Point mutations in a minibinder against adenine phosphoribosyltransferase

The target was adenine phosphoribosyltransferase from Lachnospiraceae, with the sequence: MEHYELEVCGLKRELPFVKLSDGTAYASFVVISDTELIEKAGKELAAFANGAEIILTIEAKGIALAYEISKQLHMKEFVVVRKSVKSYVKSFIQDAVHSITTEGNQDIFLDETDAEKLKGKKVAIVDDVISKGESLAAAERLVQKAGGEVCSRLAILAEGKAAERTDITFLQKLPLFQKGKESYEPVD

The starting design was a 66-residue minibinder: SDEEELRRYLRIVLRMGHKNESSMRKRLEQVIEQFGKSERGKELMRRVRRAKSVEELRRLAEEYLA

All structures and outcomes reflect how a structure prediction model saw the interface, and none was measured in a laboratory.

The first mutant, Met16Gln, was expected to improve binding. Met16, in the binder's loop between helices 1 and 2, had packed against target Thr169 and Phe170. Glutamine kept this packing and added a hydrogen bond to the Phe170 backbone, probably because it pairs a similar reach with a polar amide. The mutant became the baseline.

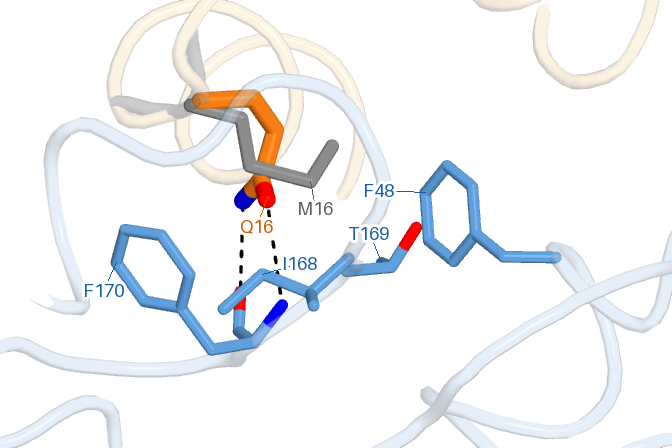
Met16Gln beside target Phe48, Ile168, Thr169 and Phe170, with the old side chain in gray, the new one in orange and target residues in blue. The close-ups each come from a single predicted structure, whose polar contacts are dashed; the text counts only contacts that most of the models share.

Predicted binding after Val13Trp was sharply reduced. Val13, on helix 1, had rested against target Phe48, whereas the mutant could not be placed reliably on the target. The indole was probably too bulky for a space that suited valine.

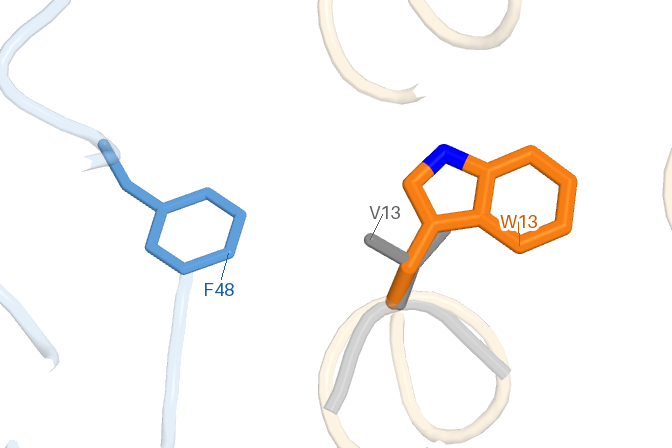
Val13Trp beside target Phe48.

With His18Tyr engineered into the binder, the target was predicted to find it a far looser partner. This loop histidine had only grazed target Thr166, yet the mutant had no dependable binding mode. So slight a contact did not explain the loss.

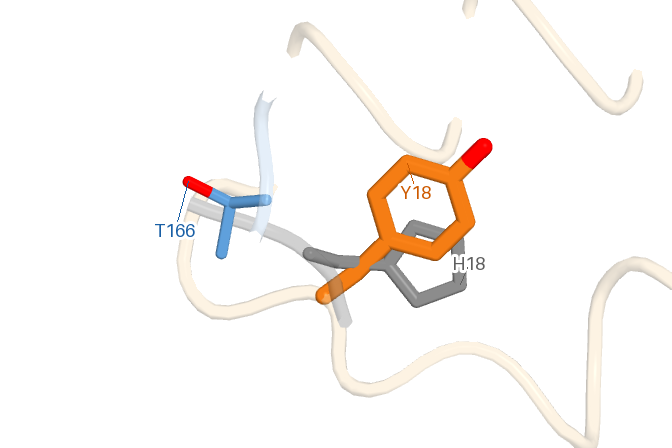
His18Tyr, laid onto the earlier design's pose, beside target Thr166.

Computed against the baseline, Arg11Glu was essentially flat for binding. Neither side chain at this helix 1 position made lasting contact with the target, which probably explains why reversing the charge mattered so little. The baseline was retained.

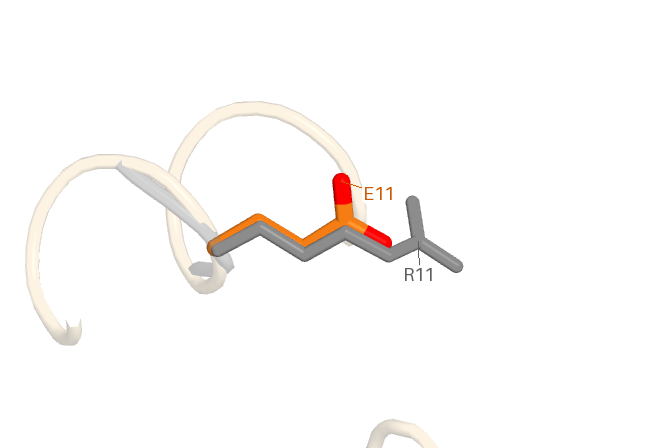
Arg11Glu, with no target residue close enough to be drawn.

Lys19Thr rendered the binder much less potent at binding the target in the prediction. Lys19, in the loop, had merely brushed target Thr166, but with threonine no convincing complex emerged. A short, branched side chain may have disturbed the loop, although the contacts did not establish this.

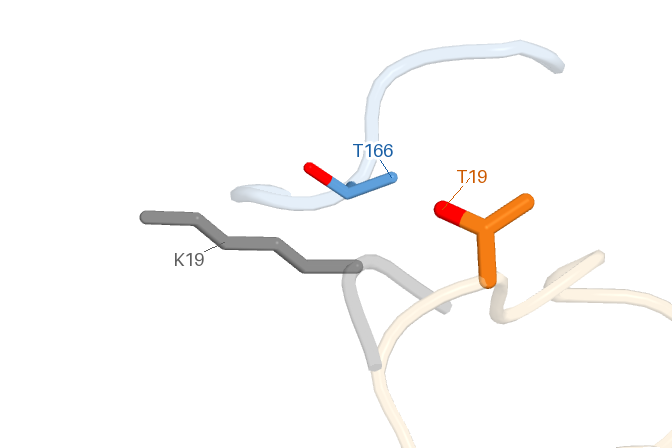
Lys19Thr, laid onto the earlier design's pose, beside target Thr166.

Gly17Arg was expected to leave binding about as it was. The loop glycine had lightly touched target Ala163, Glu164, Arg165 and Thr166, and arginine packed against Glu164 and Thr166. The cost of ordering a long, flexible side chain may have offset this added contact, and the mutation was not kept.

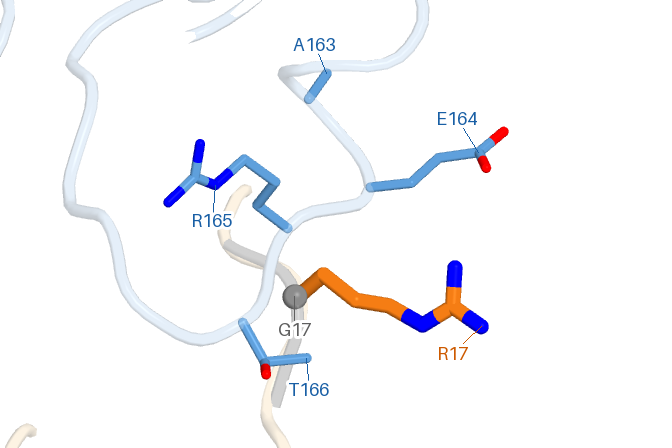
Gly17Arg beside target Ala163, Glu164, Arg165 and Thr166.

Binding after Gln34Tyr was, by computation, greatly reduced. Gln34, on helix 2, had just reached target Ala47, while tyrosine found no stable contact. The rigid ring may have fitted poorly, but the loss of so faint a contact hardly accounted for the decline.

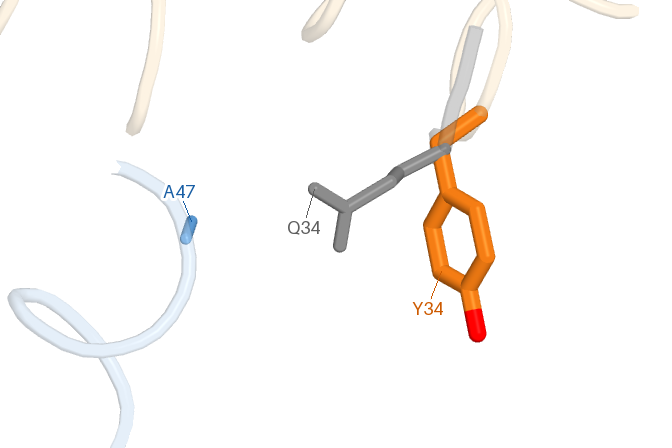
Gln34Tyr beside target Ala47.

Once Gln30Met was introduced, the target was predicted to find the binder a tighter partner. Gln30, on helix 2, had only skimmed target Ala47 and Asn50. Methionine packed against Asn50, and binder Gln34 now packed against Ala47 and hydrogen-bonded to its backbone. The flexible, nonpolar side chain apparently helped seat this helix. The baseline became Met16Gln+Gln30Met.

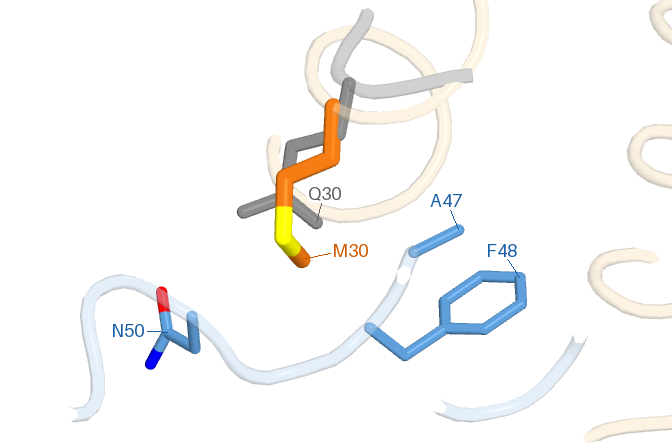
Gln30Met beside target Ala47, Phe48 and Asn50.

Compared with this baseline, the computed outcome of Val31Ser was strongly negative for binding. Val31, on helix 2, had packed against target Phe48, and the serine mutant lacked a credible pose. A small hydroxyl side chain presumably could not replace valine's nonpolar contact with the ring.

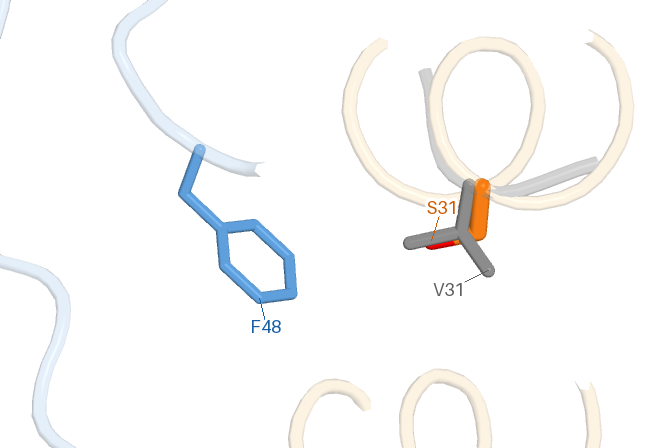
Val31Ser, laid onto the earlier design's pose, beside target Phe48.

Arg27Glu rendered the modelled binder far less potent at binding. From helix 2, Arg27 had hydrogen-bonded to target Thr169 and the Ile168 backbone. Glutamate kept a bond to Thr169 and packed against Phe48, but lost the backbone bond, plausibly because a carboxylate cannot donate to a carbonyl. The pose shifted: binder Ile12 lost its packing on target Leu171, Gln16 lost its packing on Thr169 and Phe170, and binder Arg8 approached the similarly charged target Lys43.

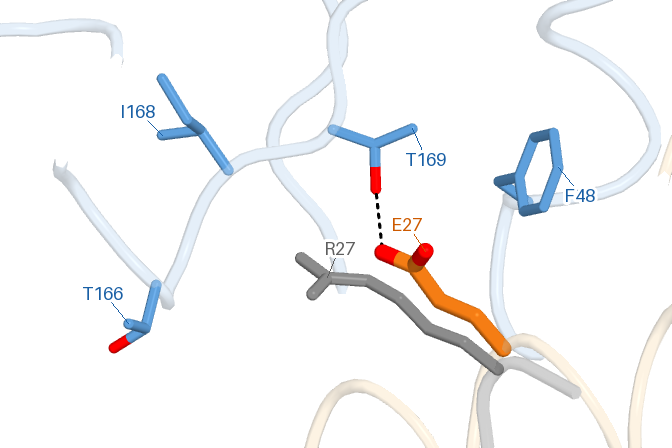
Arg27Glu beside target Phe48, Thr166, Ile168 and Thr169.

Arg15Glu was expected to weaken binding severely. Arg15, on helix 1, had lain against target Phe170 and Gln172 and hydrogen-bonded to the Leu171 backbone. With glutamate, the binder's placement became uncertain. The shorter, acidic side chain probably supplied neither the reach nor the hydrogen-bond donors of arginine.

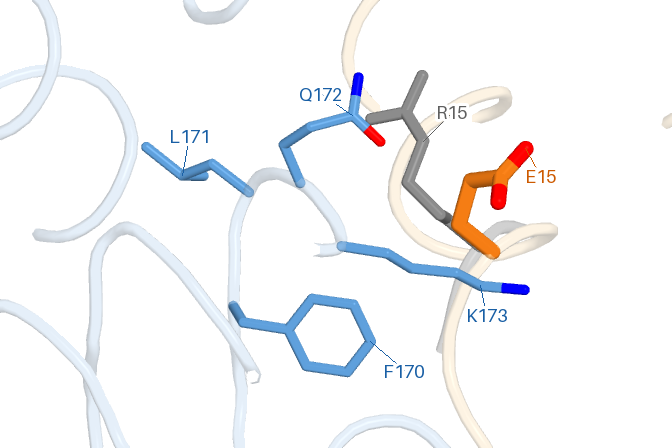
Arg15Glu beside target Phe170, Leu171, Gln172 and Lys173.

Modelled binding after Tyr9Trp fell steeply. Tyr9, on helix 1, had packed against target Glu44, Ala47 and Phe48 and hydrogen-bonded to the Lys43 backbone. Tryptophan gave no reliable complex, suggesting that its broader ring could not be accommodated against this target helix.

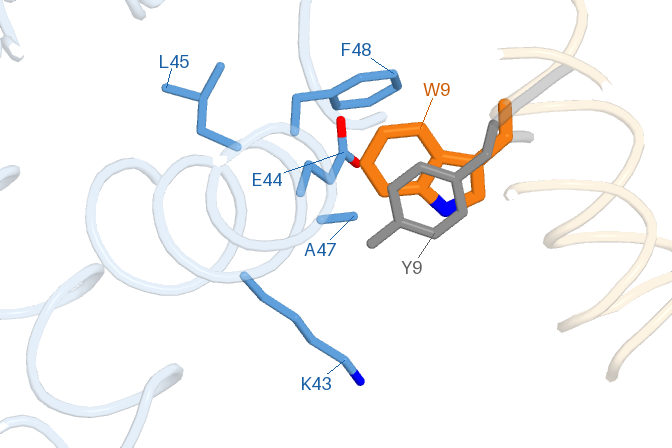
Tyr9Trp beside target Lys43, Glu44, Leu45, Ala47 and Phe48.

With Tyr9Lys in the binder, the target was predicted to gain a tighter partner. Lysine gave up the bond to the target's Lys43 backbone, but preserved the packing on Glu44, Ala47 and Phe48 and formed a salt bridge with Glu44. A slender chain with a positive tip thus seemed to suit the site better than either ring. The gain came despite a lost hydrogen bond between binder Lys26 and target Asn50, and despite like charges meeting, with binder Glu5 near Glu44 and Arg8 near Lys43. Tyr9Lys joined the baseline.

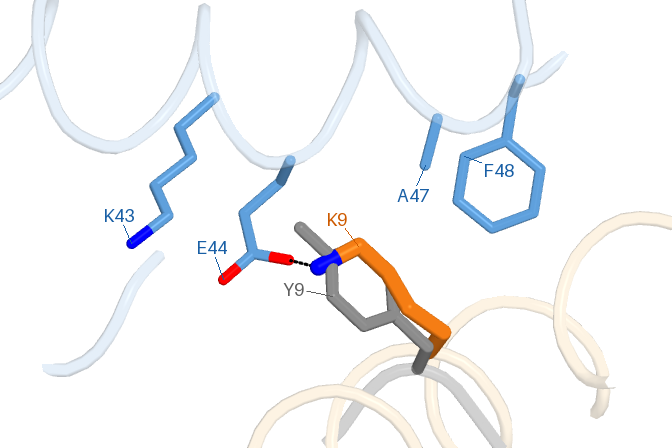
Tyr9Lys beside target Lys43, Glu44, Ala47 and Phe48.

Computed against the new baseline, Asn20His was strongly negative for binding. Neither loop residue engaged the target consistently, so the effect was probably indirect. Binder Arg15 lost its packing on target Phe170, while Gln16 lost its packing on Thr169 and exchanged its backbone bond to Phe170 for one to Ile168. Added hydrogen bonds from binder Arg27 to target Thr169 and the Thr166 backbone did not compensate.

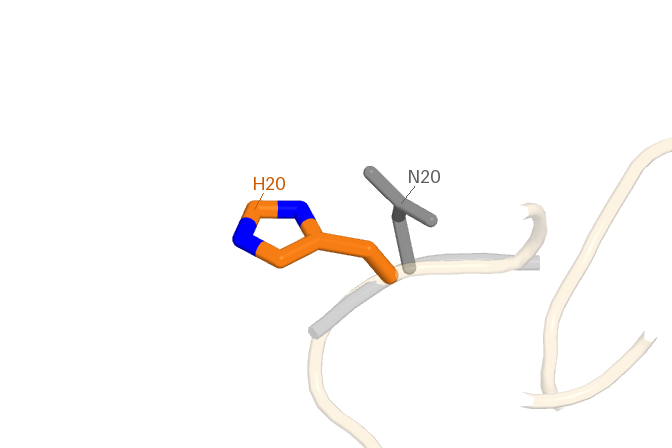
Asn20His, with no target residue close enough to be drawn.

His18Tyr, made this time on Tyr9Lys+Met16Gln+Gln30Met, rendered the binder much less potent in predicted binding. Tyrosine grazed target Thr166 just as histidine had, so the contacts again offered no explanation. The decline on both backgrounds hinted that position 18 helped shape the loop.

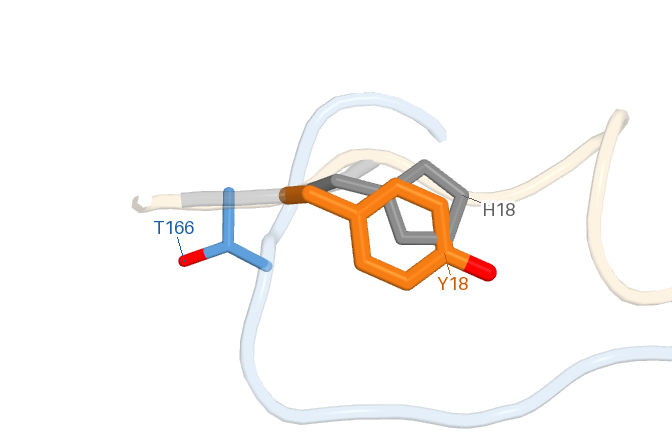
His18Tyr beside target Thr166.

Met30Leu was expected to leave binding largely unchanged. In this baseline Met30 packed against target Phe48 as well as Asn50, and leucine did the same, while binder Arg27 gained a hydrogen bond to the target's Thr166 backbone. Nonpolar character therefore seemed to matter more than exact shape. Methionine was retained.

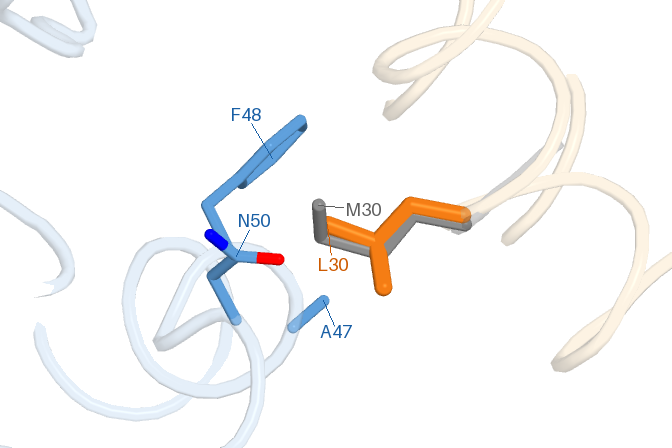
Met30Leu beside target Ala47, Phe48 and Asn50.

Predicted binding after Arg27Val was heavily reduced. Arg27 had hydrogen-bonded to the backbone of target Ile168, which a valine side chain cannot do, and the mutant found no trustworthy pose. Together with Arg27Glu, this suggested a need for a long hydrogen-bond donor.

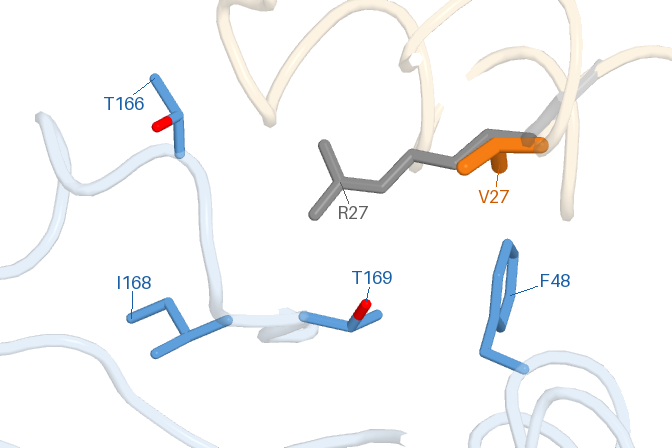
Arg27Val, laid onto the earlier design's pose, beside target Phe48, Thr166, Ile168 and Thr169.

With Glu5Gly engineered in, the target was expected to find the binder a much looser partner. Glu5, on helix 1, had formed a salt bridge with target Lys43 while lying near the acidic Glu44, and glycine held no contact. Losing the bridge, perhaps along with some helix stability, apparently outweighed any relief from repulsion.

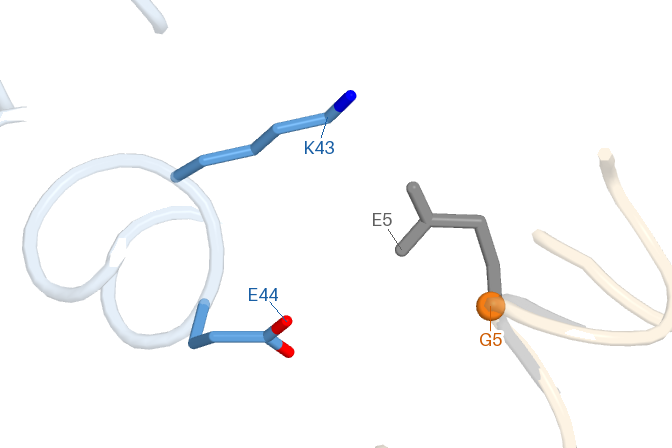
Glu5Gly beside target Lys43 and Glu44.

The best design overall was Tyr9Lys+Met16Gln+Gln30Met, which had a confidently modelled interface and was predicted to bind far better than the starting design. Its sequence was: SDEEELRRKLRIVLRQGHKNESSMRKRLEMVIEQFGKSERGKELMRRVRRAKSVEELRRLAEEYLA

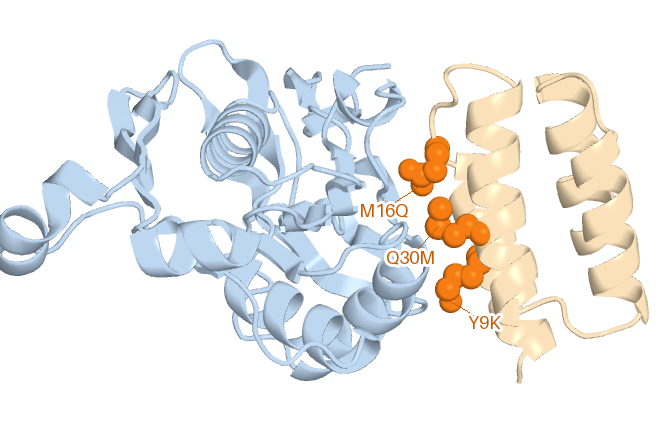
The final complex, with the target in pale blue, the binder in pale orange and side chains that differ from the start as orange spheres.

The predictions favored a binder that surrounded target Phe48 with aliphatic side chains: Ile12, Val13, Met30, Val31 and the stem of Lys9. Methionine or leucine served at position 30, with binder Gln34 and Phe35 covering target Ala47. Beside this nonpolar patch, they favored complementary charges, with binder Lys9 and Arg8 pairing with target Glu44, and Glu5 with Lys43. Along target Ile168 to Leu171, they favored long polar side chains able to hydrogen-bond to the backbone, namely binder Arg27 to Ile168, Gln16 to Phe170 and Arg15 to Leu171.

The predictions disfavored tryptophan at binder positions 9 and 13, tyrosine at 34, serine at 31, glycine at 5, and the loss of arginine at 15 or 27. They also favored keeping loop residues His18, Lys19 and Asn20, whose slight or absent contacts were a poor guide to their computed importance.